# Fitting an antibody to a YdhG-like protein

The surface this antibody Fv covers is a patch of strands and loops on a YdhG-like domain-containing protein from Dysgonomonas, where aromatic rings and methionines lie among charged side chains.

Target sequence: MELRPIDSYFLQHNDHINVCLQFLRQHILNLDENISESWKYEMPFFVYKKQMCCYLWVHKKLNQPYIGIVEGALVNNPALIQEGRARMKILLINPYEDLPMETINDILQQMLAIYKK

Starting design: VH: DVQLQESGPSLVKPSQTLSLTCSVTGDSLSSFVQSWIRKFPGNRLEYMGYVMLSDKTNYNPSLKSRISITRDTSKNQYYLDLNSVTTEDTATYYCANLLTPYWGQGTLVTVSA VL: DIVLTQSPATLSVTPGNSVSLSCRASQSDDIWIHWYQQKSHESPRLLIKADYSRASGIPSRFSGSGSGTDFTLSINSVETEDFGMYFCQQGSSDHLTFGGGTKLEIK

A model of the two together, with the target as the first chain:
């Protein structure tokens, strides 16, 4: 039996990046019972009631996992990077260090509040 | 402000390659997947395909043998090449990001001898 | 692949009256339907998102609903600016598809 594309995505990187991405995947899914994952545009998106909230990716140039925040303009945290994006912002994660959970949780909770209204 | 602008020839002869450019300002190609859609004279819309952040592509199966979508992130542009065109390819071509969404203004391409 | 069938192809209405536009999906669970308006010589404009909420700047006379494979765009008290093409669109398959469109025109 072949893996679903979304499952294969979380297995295709080096061990440190895979572990980081798999942790973030589960953490985001656990934020709310209405969050689900979806394979859209060949990327793992996380969805609140048919609204795409965020996605997980690897920054090509920096080779770091990141959380992409779809409504990044509505989320306020100094760790978010815009890189010329008009609306979306990203949080880069160093997979070789302890994860910045306070920052991650602040960003994800602000994000979720946008959709729960 | 985000703008997508199509450019390229307005007239292409049958059997030639239709080549269009989408120029993006106010946003980065790194933030989205980039797509092409066309509208036929009878007002039917057809999704043509997209290029992903990884430079992989996903094409409408009806076009897969003839289409190529590429991008140049340094110019903030992406491109459509449609090979072996016929008069049936006469349409208004849009570049778009359907996630947000943002649409270009569209460019009419006529395929005629 | 999911086929979206829109009906009617053309709908004639006197301004001030209300209309409903239909979009039927050929099959599939988890259908995400968006509604677009396109006026002559303009780009498509998103009206109703898959969760039935209105896109930014869309008047409250536009609303969406759906059940199973049947989806509806309603326009209460049509205004002259509303005439044009209306498309439903889905993105639940590997590639996006559009319905054939409904032309809303003055009666």
């Amino acid at each position: 039996m072949e893996l679903r594309p979304i499952d294969s995505y979380f297995l295709q990187h080096n061990d440190h990046i895979n572990v980081c991405l798999q942790f973030l995947r589960q953490h985001i899914l656990n934020l709310d019972e209405n969050i689900s994952e979806s394979w859209k545009y060949e990327m793992p998106f996380f969805v609140y009631k048919k609204q795409m909230c965020c996605y997980l990716w690897v920054h090509k140039k920096l080779n770091q996992p990141y959380i992409g925040i779809v409504e990044g303009a509505l989320v306020n945290n100094p760790a978010l990077i815009q890189e010329g994006r008009a609306r979306m912002k990203i949080l880069l994660i160093n997979p070789y260090e302890d994860l910045p959970m306070e920052t991650i949780n602040d960003i994800l909770q602000q994000m979720l509040a946008i959709y729960k209204k | 402000d985000v703008q997508l602008q199509e450019s390229g020839p307005s007239l292409v002869k049958p059997s030639q390659t239709l080549s269009l450019t989408c120029s993006v300002t106010g946003d980065s190609l790194s933030s989205f997947v980039q797509s092409w859609i066309r509208k036929f004279p009878g007002n039917r819309l057809e999704y043509m395909g997209y290029v992903m952040l990884s430079d992989k592509t996903n094409y409408n199966p009806s076009l897969k043998s003839r289409i190529s979508i590429t991008r140049d992130t340094s110019k903030n542009q992406y491109y459509l090449d449609l090979n072996s065109v016929t008069t049936e390819d006469t349409a208004t071509y849009y570049c778009a990001n359907l996630l947000t969404p943002y649409w270009g203004q569209g460019t009419l391409v006529t395929v005629s001898a | 692949d999911i086929v979206l069938t829109q009906s009617p192809a053309t709908l004639s209405v006197t301004p001030g009256n209300s209309v409903s536009l239909s979009c039927r999906a050929s099959q599939s669970d988890d259908i995400w339907i968006h509604w677009y308006q396109q006026k002559s010589h303009e780009s498509p404009r998103l009206l109703i998102k898959a969760d039935y909420s209105r896109a930014s700047g869309i008047p409250s006379r536009f609303s969406g609903s759906g059940s199973g494979t049947d989806f509806t765009l309603s326009i209460n008290s049509v205004e002259t600016e509303d005439f044009g093409m209306y498309f439903c669109q889905q993105g639940s398959s590997d590639h996006l598809t559009f319905g054939g469109g409904t032309k809303l025109e003055i009666k």

All structures and rankings here are computed by a model, not measured. Each mutant is built on and compared with the reference, the best design so far. Antibody residues are marked VH or VL, and unmarked residues are the target's. Numbering runs sequentially along each chain.

## Mutant 1

Problem: What follows from VH Leu29 to Val and VH Ser31 to Glu, both in CDR-H1?

Solution: The mutant ranks better and becomes the reference. VH Ser31 only rests against Arg85, while the glutamate adds a salt bridge, which may outweigh its closeness to negatively charged Glu83. VH position 29 makes no lasting contact either way.

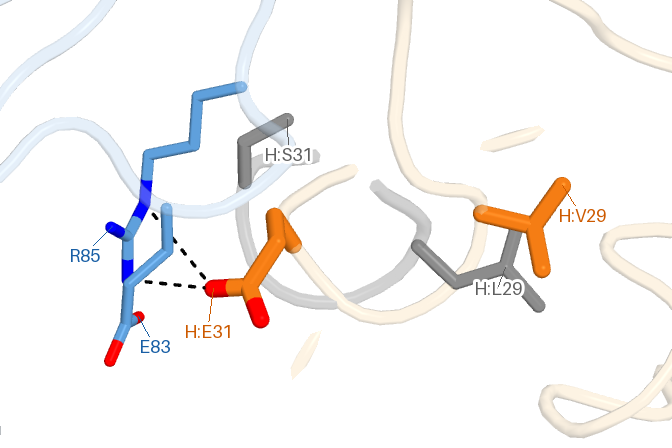
VH Ser31 to Glu and VH Leu29 to Val with Glu83 and Arg85, showing old side chains in gray, new ones in orange and target residues in blue. These views use one predicted model apiece and draw its polar contacts as dashes; some don't hold up in repeat predictions, and the text doesn't count them.

## Mutant 2

Problem: How does VH Asp27 to His (CDR-H1) fare alongside VL Ile31 to Asp (CDR-L1)?

Solution: It ranks far worse. VH Asp27 hydrogen-bonds to the Ala86 backbone, whereas histidine only grazes that loop. VL Asp31 trades a backbone hydrogen bond to Lys50 for a salt bridge. Either substitution could be responsible.

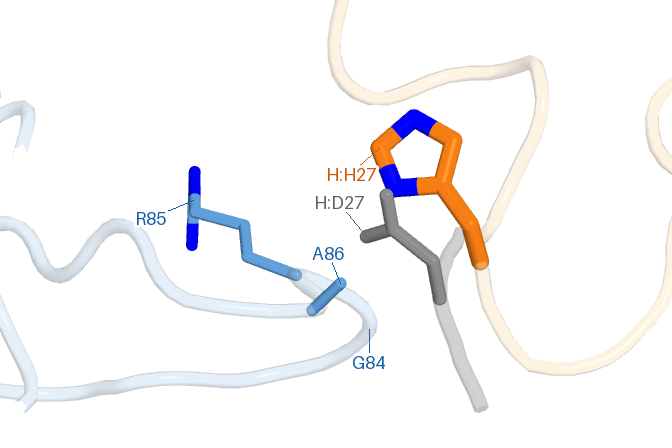
VH Asp27 to His beside Gly84, Arg85 and Ala86.

## Mutant 3

Problem: What about VL Ile31 to Leu (CDR-L1) with VL Ser92 to Glu (CDR-L3)?

Solution: This pair ranks better, and both are kept. VL Leu31 preserves the backbone bond to Lys50. Where serine hardly reaches Lys40, VL Glu92 lies against Lys40 and Met52 and hydrogen-bonds to Tyr41, so its longer reach plausibly helps.

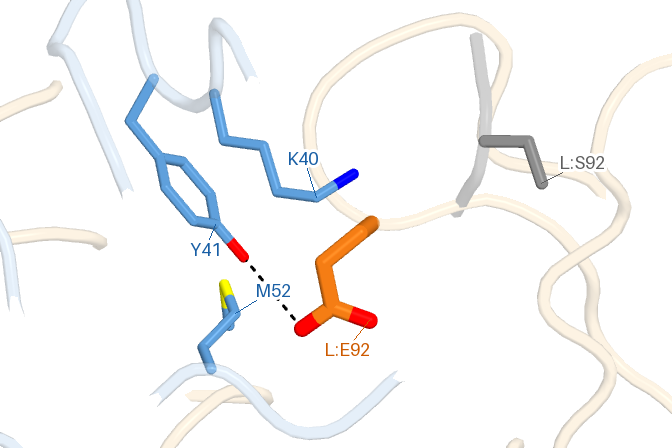
VL Ser92 to Glu with Lys40, Tyr41 and Met52, the old binder laid onto the new pose.

## Mutant 4

Problem: Where do VH Leu98 to Thr (CDR-H3) and VL Ser93 to Asp (CDR-L3) lead?

Solution: They give a new reference that ranks better. VH Thr98 meets Tyr41, where leucine had no stable contact. VL Asp93 keeps serine's contacts with Lys40 and Tyr41, and its charge may suit the lysine. Elsewhere, VL Asp30 gains a salt bridge to Lys50.

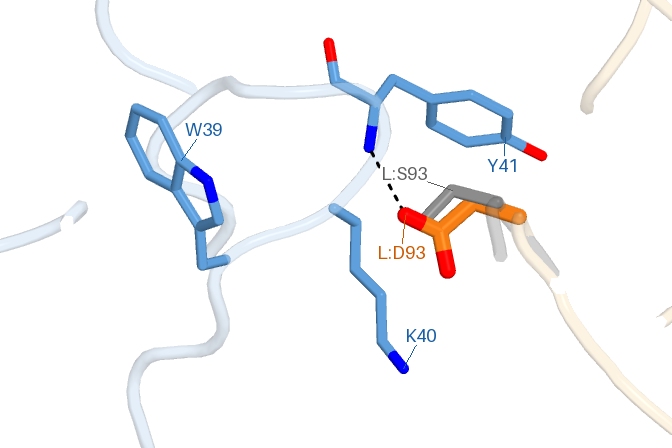
VL Ser93 to Asp near Trp39, Lys40 and Tyr41.

## Mutant 5

Problem: What is the effect of VH Ser28 to Arg (CDR-H1) plus VH Tyr50 to Thr (CDR-H2)?

Solution: The design ranks worse. VH Arg28 exchanges serine's backbone bond with Gly84 for a bond to the Glu83 backbone. VH Thr50 loses the ring's contact with Tyr41, as does VH Thr98, so poorer coverage of Tyr41 may contribute.

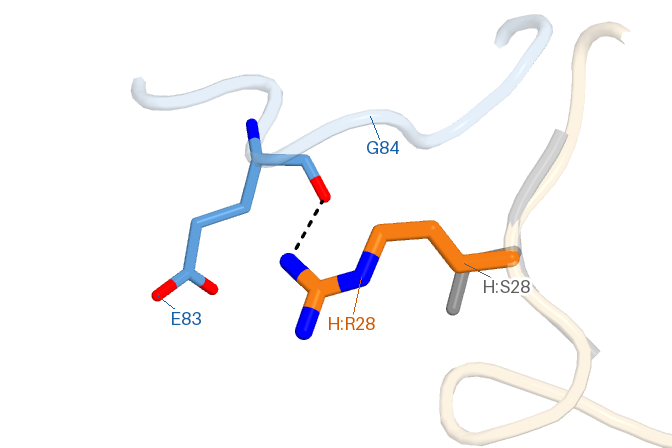
VH Ser28 to Arg beside Glu83 and Gly84.

## Mutant 6

Problem: How do VH Asp55 to Tyr (CDR-H2) and VL Asp93 to Ile (CDR-L3) compare with the reference?

Solution: Together they rank far worse. VH Tyr55 leans on Lys60 but cannot keep aspartate's salt bridge. VL Ile93 touches Trp39 and Lys40 but has no polar group to bond with the Tyr41 backbone. Both losses could matter.

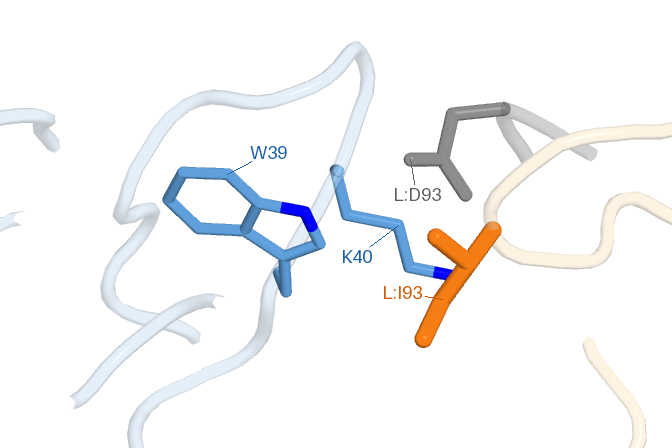
VL Asp93 to Ile near Trp39 and Lys40, the old binder laid onto the new pose.

## Mutant 7

Problem: What happens with VH Ser28 to Gly (CDR-H1), VH Met52 to Phe (CDR-H2) and VL Trp32 to Ile (CDR-L1)?

Solution: The mutant ranks far worse, and the model cannot place it reliably. In the reference, VH Ser28 bonds to Gly84, VH Met52 touches Tyr41 and Glu42, and VL Trp32 covers Val47, Lys50 and Met52. Losing that broad ring is one possible cause.

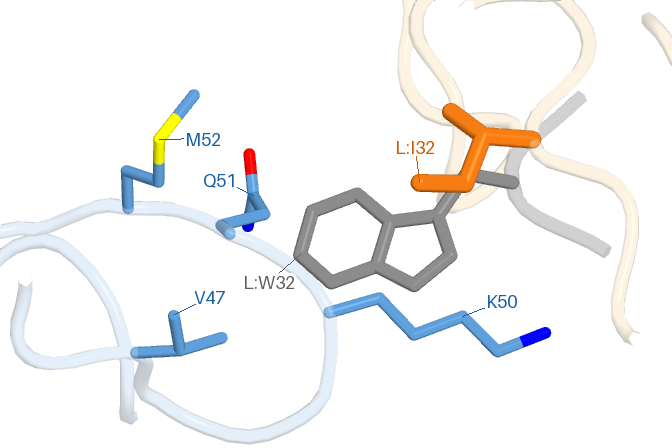
VL Trp32 to Ile with Val47, Lys50, Gln51 and Met52.

## Mutant 8

Problem: What comes of VH Leu99 to Arg (CDR-H3), VL Asp51 to Tyr (CDR-L2) and VL Asp93 to Tyr (CDR-L3)?

Solution: This combination ranks far worse, with no trustworthy pose. VH Leu99 sits among Phe45, Met52, Val70 and Met88, a greasy setting likely to disfavor a charge. The replaced VL aspartates hydrogen-bond to Gln51 and Tyr41, respectively, so blame remains uncertain.

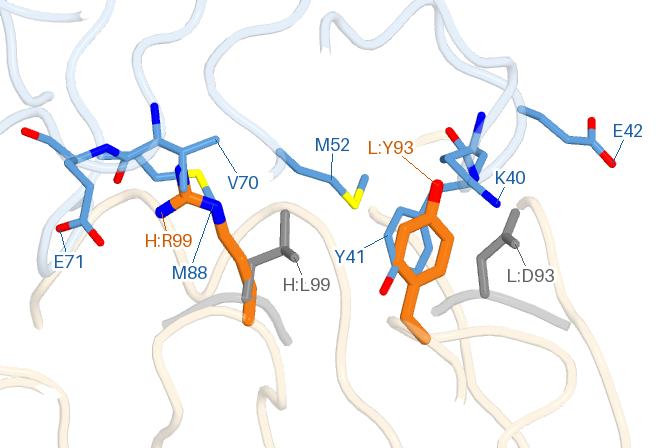
VH Leu99 to Arg and VL Asp93 to Tyr, laid onto the earlier pose near Lys40, Tyr41, Met52, Val70 and Met88.

## Mutant 9

Problem: How does the design respond to VH Leu53 to Arg (CDR-H2) and VL Ser53 to Gly (CDR-L2)?

Solution: It ranks far worse. VH Arg53 keeps leucine's contacts with Met43 and Trp57 and adds a hydrogen bond to Tyr66, but VH Asp55 loses its bridge to Lys60. A positive charge may fit poorly here. VL Gly53 gives up only a faint touch on Gln51.

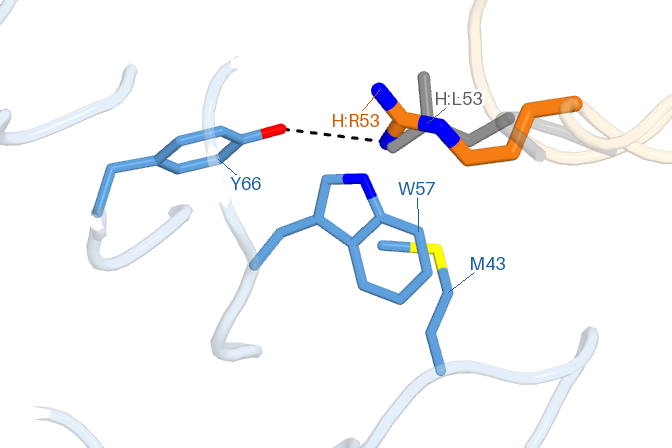
VH Leu53 to Arg with Met43, Trp57 and Tyr66.

## Mutant 10

Problem: What if VH Asp55 to Tyr (CDR-H2) accompanies VL Glu92 to Met (CDR-L3)?

Solution: The result ranks far worse. VH Tyr55 forfeits the salt bridge and only brushes Lys60. VL Met92 retains glutamate's contacts with Tyr41 and Met52, though VL Asp30 parts from Lys50. The tyrosine, shared with mutant 6, is a suspect but is never tested alone.

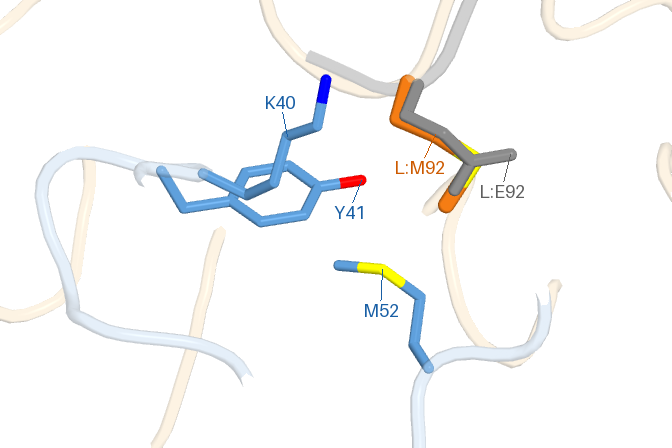
VL Glu92 to Met near Lys40, Tyr41 and Met52.

## Mutant 11

Problem: How do VH Glu31 to Asp and VH Phe32 to Gly (CDR-H1) combine with VH Leu53 to Pro (CDR-H2)?

Solution: The three rank far worse. VH Asp31 preserves the Arg85 salt bridge. Glycine loses the ring's contacts with Tyr41, Met43, Phe45 and Met88, while proline keeps Met43 but leaves Trp57. Both could also distort their loops.

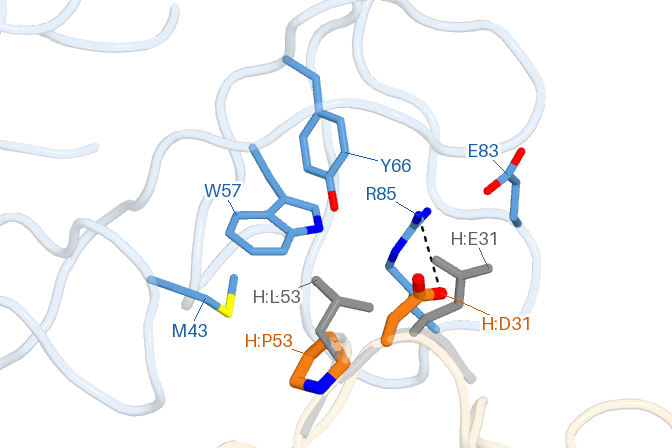
VH Glu31 to Asp and VH Leu53 to Pro with Met43, Trp57, Glu83 and Arg85.

## Mutant 12

Problem: What do VH Asp27 to Ser (CDR-H1) and VH Tyr50 to Ile (CDR-H2) bring?

Solution: This mutant ranks worse. VH Ser27 bonds to the backbone of Gly84 instead of Ala86. VH Ile50 still touches Tyr41, but VH Thr98 no longer does, suggesting that the tyrosine ring may support neighboring contacts.

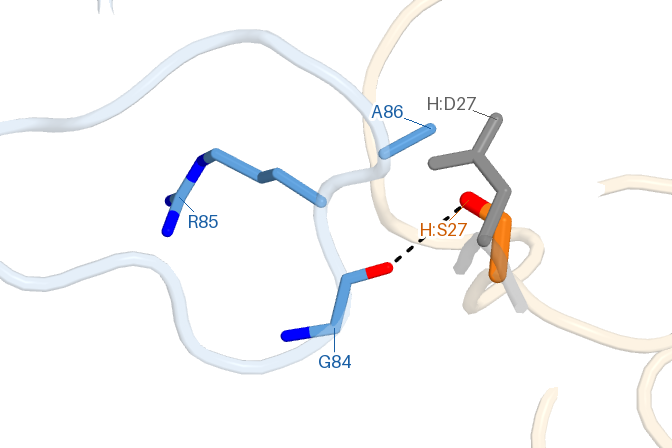
VH Asp27 to Ser beside Gly84, Arg85 and Ala86.

## Mutant 13

Problem: Where does VH Asp55 to Ser (CDR-H2) with VL Ser53 to Tyr (CDR-L2) stand?

Solution: It ranks about the same, and the reference stays. The Lys60 salt bridge disappears, while VL Tyr53 goes from serine's faint contact to hydrogen bonds with Gln51 and the Lys49 backbone. These changes may cancel, or the bridge may be dispensable.

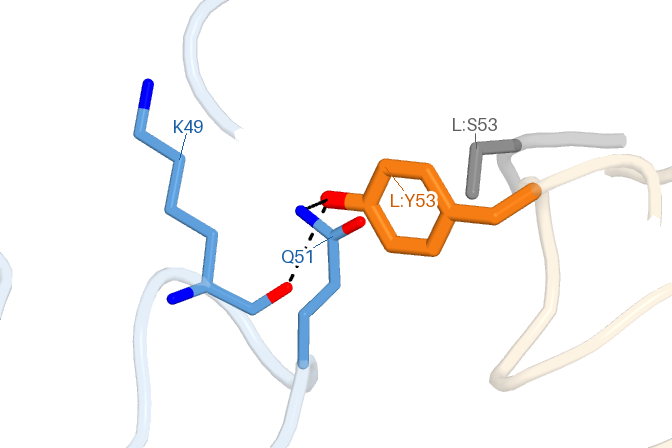
VL Ser53 to Tyr with Lys49 and Gln51.

## Mutant 14

Problem: What results from VH Phe32 to Asp (CDR-H1), VH Leu99 to Ile (CDR-H3) and VL Gly91 to Ser (CDR-L3)?

Solution: The trio ranks better and is carried forward. VH Ile99 keeps Phe45, Val70 and Met88 and swaps Met52 for Tyr41, staying hydrophobic. VH Asp32 retains only Met88, so the ring appears dispensable here. VL position 91 has no lasting contact either way, but VL Asp94 now engages Lys40 and Tyr41. No single substitution can take the credit.

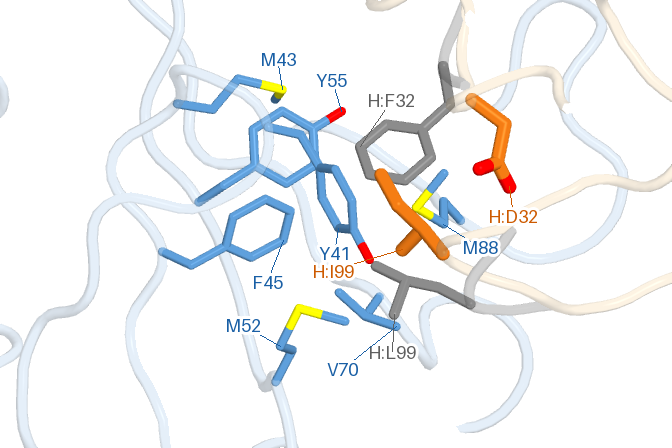
VH Leu99 to Ile and VH Phe32 to Asp with Tyr41, Phe45, Met52, Val70 and Met88.

## Mutant 15

Problem: How does VH Asp27 to Ser (CDR-H1) do with VH Tyr102 to Glu (CDR-H3)?

Solution: The pair ranks worse. VH Ser27 touches Ala86 without aspartate's hydrogen bond, and VH Glu102 loses tyrosine's light contact with Ala86 and Arg87. Every mutant replacing VH Asp27 loses that bond and ranks lower, though always with another substitution present.

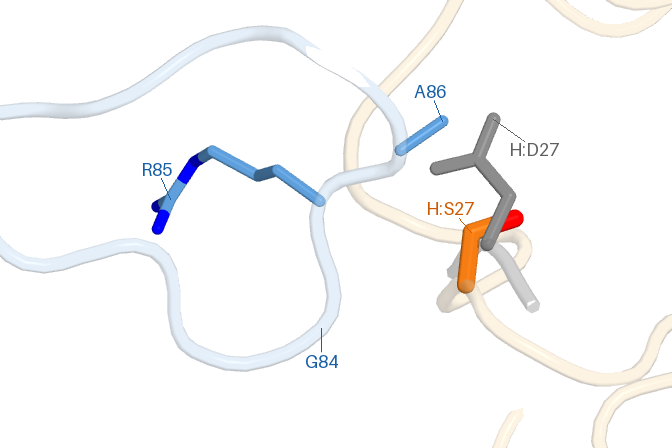
VH Asp27 to Ser shown with Gly84, Arg85 and Ala86.

## What this target wants

The best design is mutant 14, which also carries the substitutions of mutants 1, 3 and 4. It ranks far better than the start, with a confidently predicted interface.

Final design: VH: DVQLQESGPSLVKPSQTLSLTCSVTGDSVSEDVQSWIRKFPGNRLEYMGYVMLSDKTNYNPSLKSRISITRDTSKNQYYLDLNSVTTEDTATYYCANTITPYWGQGTLVTVSA VL: DIVLTQSPATLSVTPGNSVSLSCRASQSDDLWIHWYQQKSHESPRLLIKADYSRASGIPSRFSGSGSGTDFTLSINSVETEDFGMYFCQQSEDDHLTFGGGTKLEIK

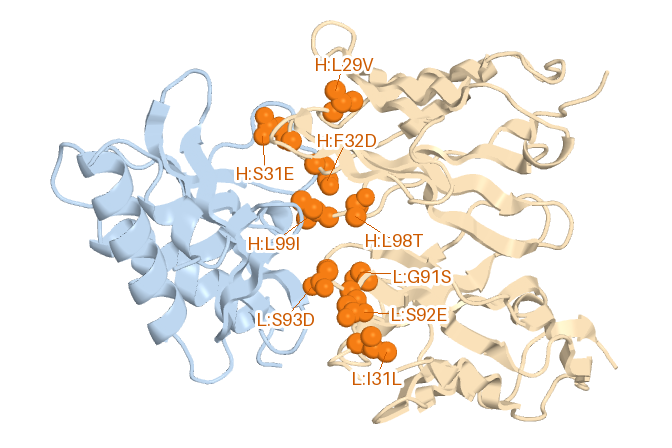
The whole final complex, with the target pale blue, the binder pale orange and side chains that differ from the start as orange spheres.

Since substitutions always come in groups, preferences at single positions are inferences. The predictions favor a hydrophobic center: VH Ile99 against Phe45, Val70 and Met88, VH Leu53 against Met43 and Trp57, and a broad ring at VL Trp32 over Val47, Lys50 and Met52. Tyr41 is best surrounded, here by VH Tyr50, VH Met52, VH Thr98 and VH Ile99.

Around that center, they favor acidic and hydrogen-bonding groups: VH Asp27 at the Ala86 backbone, VH Glu31 at Arg85, VL Asp30 at Lys50, VL Asp51 at Gln51, and an acidic CDR-L3 facing Lys40 and Tyr41, where VL Asp94 makes the final contacts.

They disfavor designs with arginine at VH 53 or 99, proline at VH 53, tyrosine at VH 55, isoleucine or tyrosine at VL 93, or the loss of VH Asp27, VH Tyr50 or VL Trp32.